Side-chain requirements for a nanobody against inactive dihydropteroate synthase 2

A binder at this site on inactive dihydropteroate synthase 2, from Mycobacteriales, faced a mixed chemical problem. The surface combined a strand with free backbone hydrogen-bonding groups, nonpolar side chains from strands and a helix, and several charged residues that would be costly to bury without partners. All structures here were computed, and every statement about binding is a prediction drawn from a modeled interface, with nothing measured.

The target sequence was: MVDAVIGEVTAAAERAAAAGVARDRILIDPTHDFGKNTFHGLALLRHTKDLVNTGWPVLMALSNKDFVGETLGVGLTERLEGTLAATALAAAAGARMFRVHEVGPTRRVLEMVAAIQGERAPARTVRGLA

The starting nanobody was: QVQLVESGGGLVQAGGSLRLSCAVSGRTFSIYANGWFRQAPGKEREFVAGIIVIVGSTYVADSAKGRFTISRDNAKNSVYLQMDSLKPEDTALYYCAAAVPVLLGHFYEEADYYYWGQGTQVTVSS

Folding the sequences together gives this model.
């Protein structure tokens, strides 16, 4: 299932390149495929590192929410926390490009992930340091 | 850790040109967006131009549109700002910045960028 999706998005990227689109202008987007159910969405998130390892730039568009709402049993206005959790896990797995609705909260989550991974210094370093 | 070092600033007469360079060094993380900001004395730092390296898209502030061009040379890990038709109001300290990760559509504010150089001075005389 997941391997088939990775194979399909990779093949589509290779076809675009063969058709003359410059390779550095091609993104793969695992959330593109219509007809995916919530179990497919969760499985693809578990395998975000495999998508990153294809070498194609990966776009994560996780704010679209149906799998979040179904997973948590919540409506559209209550999906933020679930979306941020998915975003944090994708970023930890190596995703670096995101399309989001909630910009401020998403930026803060991504800043925190980057800091945990040693890629970004804390904004303030007063506690426990001179 | 990503380091950004700007160069190419200086004094130029109005109507002249300068090319600013930003050398990117440090860890080999994919840098998905680079930008230039500037700060004139007594003013807030403002966006000048940005490039989303992976997709090649560029964005230029209205005040610089048609006069400034941003580009990247991946072989040299460098980002360039070509500034033509310079005006006295372009006088500022110019900073190179980088964003990892990238939020699509959000490249115009300081908060969108995580890594910053120390800046290079551009002075345009009338």
């Amino acid at each position: 299932m997941v391997d088939a999706v990775i194979g399909e998005v990779t093949a589509a990227a290779e076809r675009a390149a063969a058709a003359g689109v410059a390779r550095d202008r091609i993104l793969i987007d695992p959330t593109h495929d219509f007809g995916k159910n919530t179990f497919h969405g969760l499985a693809l998130l578990r395998h975000t590192k495999d998508l990153v390892n294809t070498g194609w730039p990966v776009l994560m568009a996780l704010s679209n929410k149906d799998f979040v709402g179904e997973t948590l049993g919540v409506g559209l206005t209550e999906r933020l926390e679930g979306t941020l959790a998915a975003t944090a896990l994708a970023a930890a797995a190596g995703a670096r490009m995101f399309r989001v609705h909630e910009v401020g909260p998403t930026r803060r989550v991504l800043e925190m992930v980057a800091a945990i991974q040693g890629e970004r210094a804390p904004a303030r370093t007063v506690r426990g340091l001179a | 850790q990503v380091q950004l070092v700007e160069s190419g600033g200086g004094l130029v007469q109005a109507g002249g040109s300068l090319r600013l360079s930003c050398a990117v060094s440090g860890r080999t993380f994919s840098i998905y967006a680079n930008g230039w900001f500037r700060q004139a004395p007594g003013k807030e730092r403002e966006f000048v131009a940005g490039i989303i390296v992976i997709v090649g898209s560029t964005y230029v502030a209205d005040s610089a549109k048609g006069r400034f061009t941003i580009s990247r040379d991946n072989a040299k890990n460098s980002v360039y700002l070509q500034m033509d038709s310079l005006k006295p109001e372009d006088t500022a300290l110019y900073y190179c910045a980088a964003a990892v990760p990238v939020l699509l559509g959000h490249f115009y504010e300081e908060a969108d960028y995580y890594y910053w150089g120390q800046g290079t001075q551009v002075t345009v005389s009338s």

Residues are numbered sequentially along each chain, without an antibody numbering scheme. At the outset, the nanobody's CDR3 loop paired with the target's backbone at Arg96 and Phe98 and reached across the neighboring helix, while CDR2 lay against the target's Leu27, Pro57 and Met97. Each round altered the current lead and was compared with it.

With tryptophan in place of Asp112 in CDR3, the nanobody was predicted to bind worse. The aspartate had formed a salt bridge with the target's Arg107, which a neutral indole cannot reproduce. The variant had no reliable pose, and the swap was dropped.

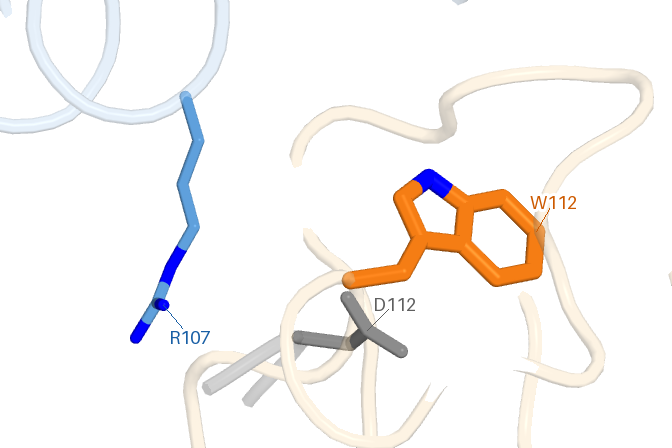
Tryptophan in place of Asp112 near the target's Arg107, with the old side chain gray, the new one orange and target residues blue. Throughout, dashed lines are the polar contacts of just the one model drawn; a bond that most other predictions lack is treated as absent in the text.

Glutamate in place of Tyr114, also in CDR3, lowered predicted affinity. The tyrosine had rested against the target's Glu111 and Arg120. No dependable pose emerged, but losing the ring and bringing a negative charge near Glu111 were both plausible costs.

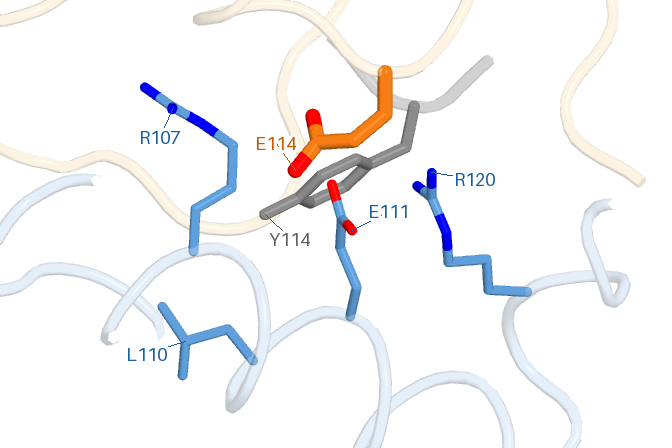
Glutamate in place of Tyr114, with the target's Arg107, Leu110, Glu111 and Arg120.

Computed binding went down with tryptophan in place of Val102. This CDR3 valine had made the backbone hydrogen bonds to the target's Arg96 and Phe98. The variant could not be placed with confidence, perhaps because a bulky ring hindered the close approach that backbone pairing requires.

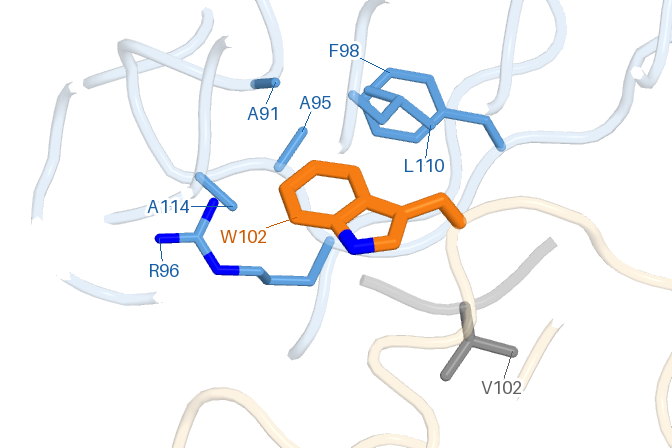
Tryptophan in place of Val102, with target residues including Arg96, Phe98 and Leu110.

The next round combined histidine in place of Phe29 in CDR1 with phenylalanine in place of Val102, and binding was less likely, by the model. Phe29 had held no lasting contact with the target, and the variant's pose was uncertain. Crowding at position 102 would again fit, although the histidine may have contributed. The starting design remained the current lead.

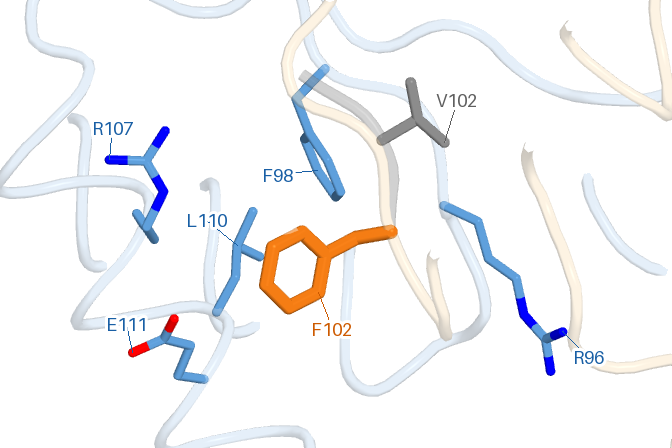
Phenylalanine in place of Val102, with target residues including Arg96, Phe98 and Arg107.

Phenylalanine in place of Leu103 in CDR3 raised predicted affinity. The leucine had sat against the target's Phe98, Val100, Arg107 and Leu110, and the ring kept these neighbors while also reaching Val103 and Thr106. Fuller occupation of this largely nonpolar hollow apparently outweighed a lost contact between the nanobody's Pro101 and the target's Arg96. This variant became the current lead.

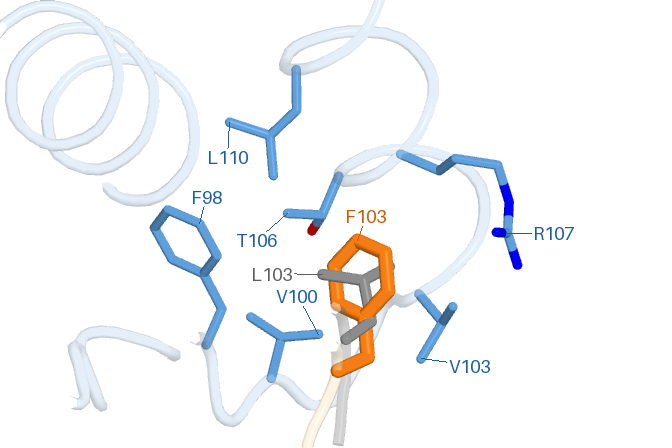
Phenylalanine in place of Leu103 among the target's Phe98, Val100, Val103, Thr106, Arg107 and Leu110.

With glutamate in place of Ile54 in CDR2, the design was predicted to bind far worse. The isoleucine had covered the target's Leu27, Pro57 and Met97. No trustworthy pose was found, consistent with the cost of stripping water from a carboxylate on a nonpolar patch.

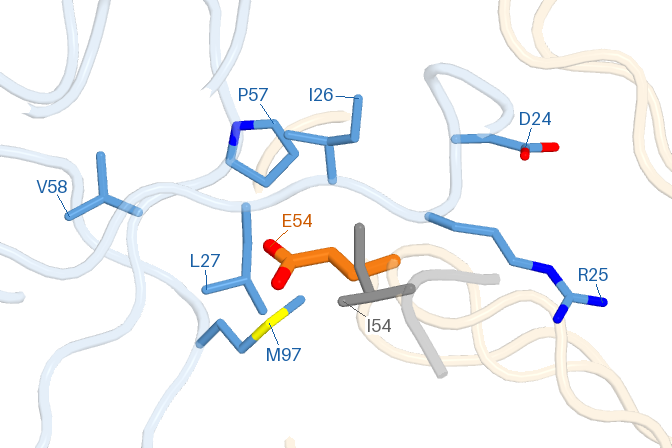
Glutamate in place of Ile54, with the variant laid onto the earlier design's pose near the target's Leu27, Pro57 and Met97.

Arginine in place of Ser30 in CDR1, together with tryptophan in place of Tyr114, sent computed binding up. Neither serine nor arginine touched the target consistently in this comparison. The tyrosine had contacted the target's Arg120 and hydrogen-bonded to the backbone of Ala121, whereas the tryptophan gave up that bond and spread over Leu110, Glu111, Ala114 and Arg120. The nanobody's Pro101 also lost touch with the target's Phe98. Broader coverage of the helix was a plausible explanation, but neither swap was tested alone. Both entered the current lead.

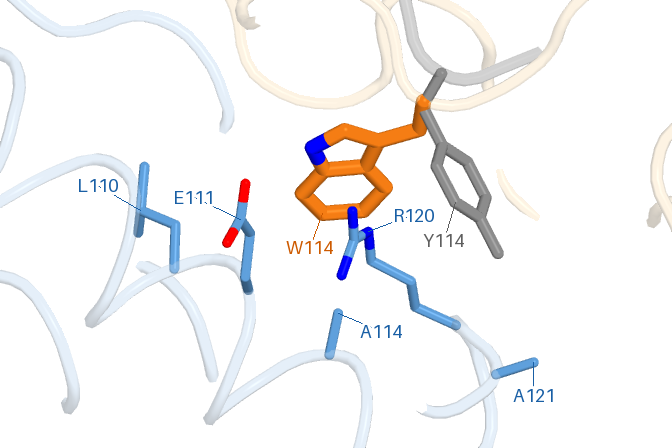
Tryptophan in place of Tyr114, with the target's Leu110, Glu111, Ala114, Arg120 and Ala121.

Predicted affinity was much lower with tryptophan in place of Phe103. The phenylalanine had fitted between the target's strand and helix, and the variant yielded no reliable pose. The hollow that accepted a single ring probably lacked room for a fused pair.

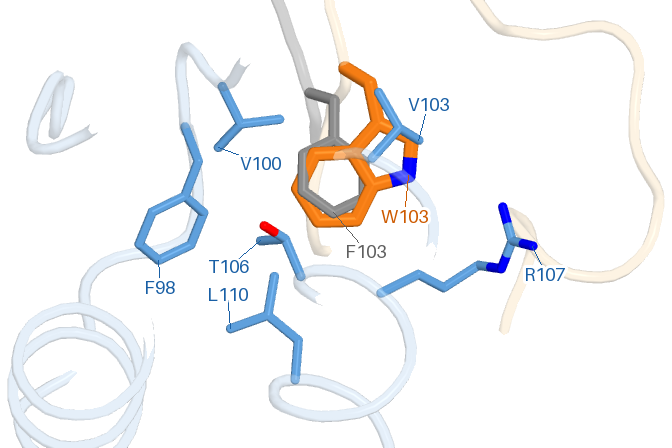
Tryptophan in place of Phe103, with target residues including Phe98, Val100, Thr106 and Leu110.

Tryptophan in place of Ala111 in CDR3 made binding less likely, by the model. The tryptophan still touched the target's Arg107, but the alanine's backbone hydrogen bond to that arginine disappeared, as did a salt bridge to it from the nanobody's Glu109. A contact gained between the nanobody's Ile54 and the target's Leu27 seemingly did not make up for these polar losses.

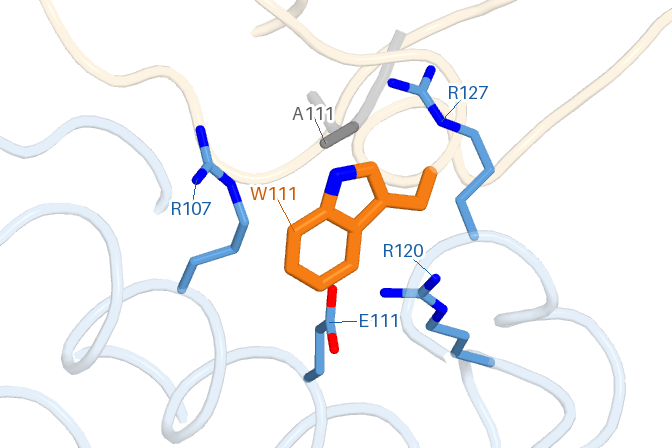
Tryptophan in place of Ala111, with the target's Arg107, Glu111, Arg120 and Arg127.

With phenylalanine in place of Leu104 in CDR3, computed binding fell. The ring preserved the leucine's contact with the target's Leu59 and its backbone bond to Phe98, and additionally reached Leu27, Met97 and Arg99. However, the bridge from the nanobody's Glu109 to the target's Arg107 was lost again, suggesting that extra packing came at the expense of the loop's fit elsewhere.

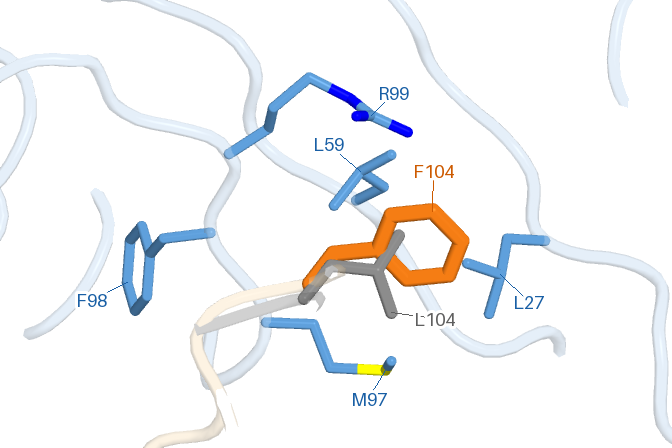
Phenylalanine in place of Leu104, with the target's Leu27, Leu59, Met97, Phe98 and Arg99.

Histidine in place of Phe103 was predicted to bind far worse. The phenylalanine's packing around the target's Phe98 and Leu110 gave way to an uncertain pose. A smaller, polar ring presumably suited the hollow poorly, so aromatic character alone seemed insufficient.

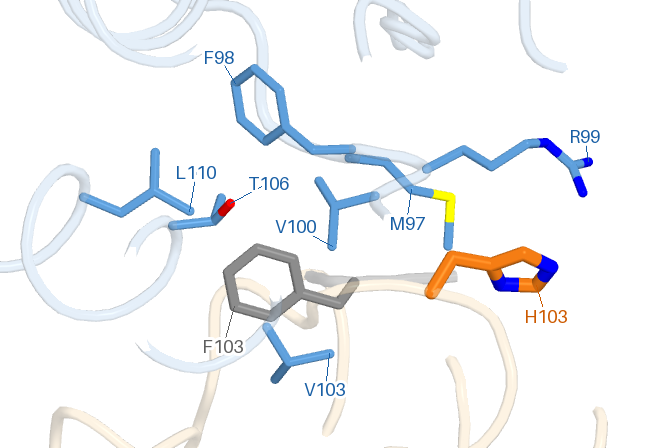
Histidine in place of Phe103, with target residues including Phe98, Val100, Val103 and Leu110.

Tyrosine in place of Phe29, combined with phenylalanine in place of Trp114, sharply lowered predicted affinity. In the current lead, Phe29 touched the target's Glu119 and Trp114 lay across its helix. The variant could not be placed reliably. Reduced helix coverage, the added hydroxyl or both could have been responsible.

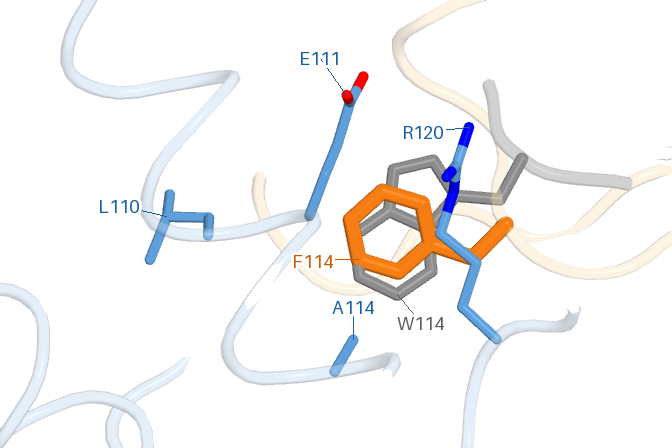
Phenylalanine in place of Trp114, with the target's Leu110, Glu111, Ala114 and Arg120.

Computed binding declined with methionine in place of the nanobody's Val100 in CDR3. Both side chains only grazed the target's Arg96. Elsewhere, the nanobody's Ile54 gained contact with the target's Arg25 and Leu27, and its Val102 with the target's Met97, so the contacts did not explain the decline.

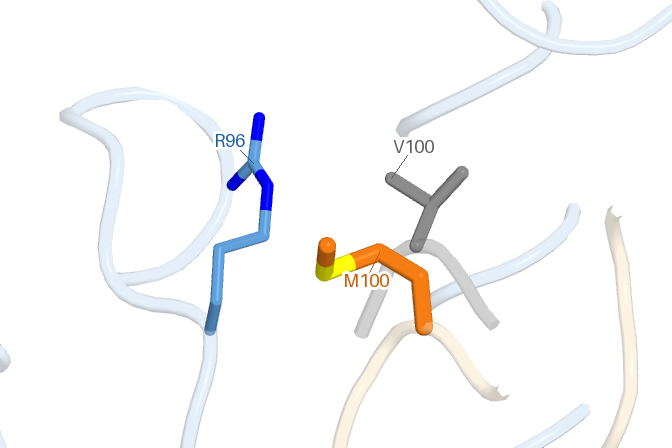
Methionine in place of the nanobody's Val100, beside the target's Arg96.

With aspartate in place of Gly105 in CDR3, the design was predicted to bind better. The glycine had made no persistent contact, whereas the aspartate formed a salt bridge with the target's Arg99. The nanobody's Ile54 and Val102 gained the same contacts as in the previous round, where predicted affinity had fallen, making the charge pair the likelier cause. The swap joined the current lead.

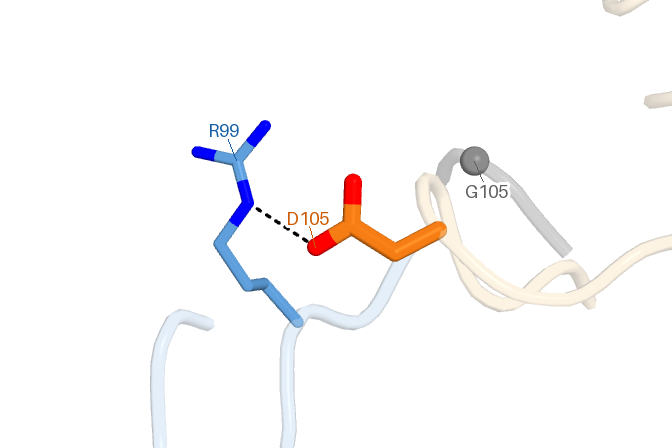
Aspartate in place of Gly105, beside the target's Arg99.

Threonine in place of Asp112 made binding much less likely, by the model. The salt bridge to the target's Arg107 was reduced to a glancing contact. The nanobody's Pro101, Asp105 and His106 gained contacts, while its Ile54 and Leu104 lost some. Together with the earlier tryptophan, this suggested that position 112 needed its negative charge.

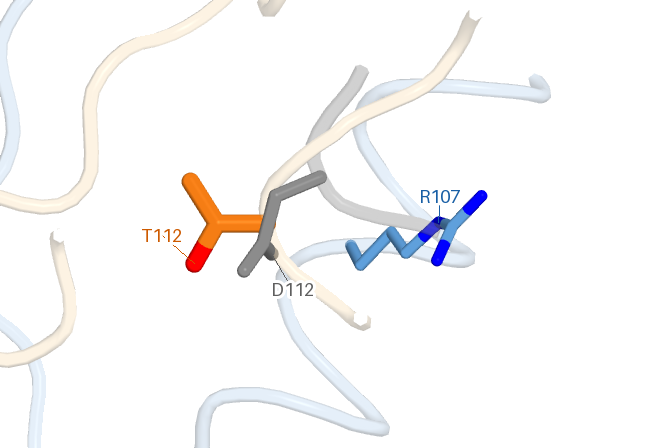
Threonine in place of Asp112, beside the target's Arg107.

The best design overall therefore carried Arg30, Phe103, Asp105 and Trp114. It was predicted to bind far better than the start, with moderate confidence in the modeled interface, where Arg30 now lay against the target's Pro57.

Its sequence was: QVQLVESGGGLVQAGGSLRLSCAVSGRTFRIYANGWFRQAPGKEREFVAGIIVIVGSTYVADSAKGRFTISRDNAKNSVYLQMDSLKPEDTALYYCAAAVPVFLDHFYEEADYWYWGQGTQVTVSS

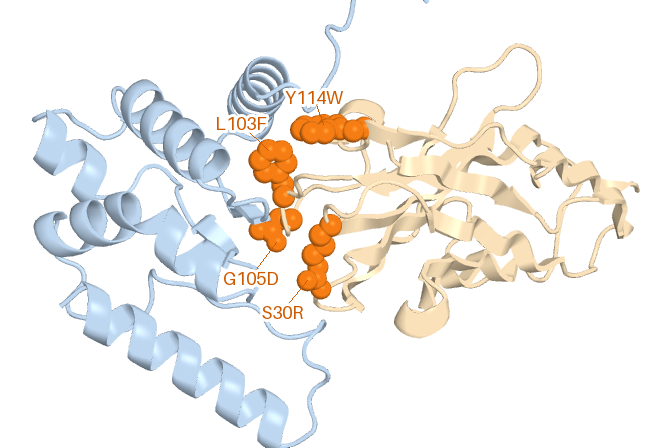
The whole final complex, with the target pale blue, the nanobody pale orange and side chains that differ from the start as orange spheres.

The predictions favored a compact Val102 and a retained Leu104 in the nanobody, pairing with the target's backbone around Phe98, and between them a phenylalanine at 103 to fill the hollow. They favored nonpolar Ile54 over the target's Leu27, Pro57 and Met97, and tryptophan at 114 on the helix, though that gain was seen only alongside Arg30. The target's arginines were best met by carboxylates, with Asp105 facing Arg99 and both Glu109 and Asp112 facing Arg107. In the nanobody, the models argued against glutamate at 54 or 114, a neutral residue at 112, a larger or more polar ring at 103, and added bulk at 100, 102, 104 or 111, even where it brought new contacts.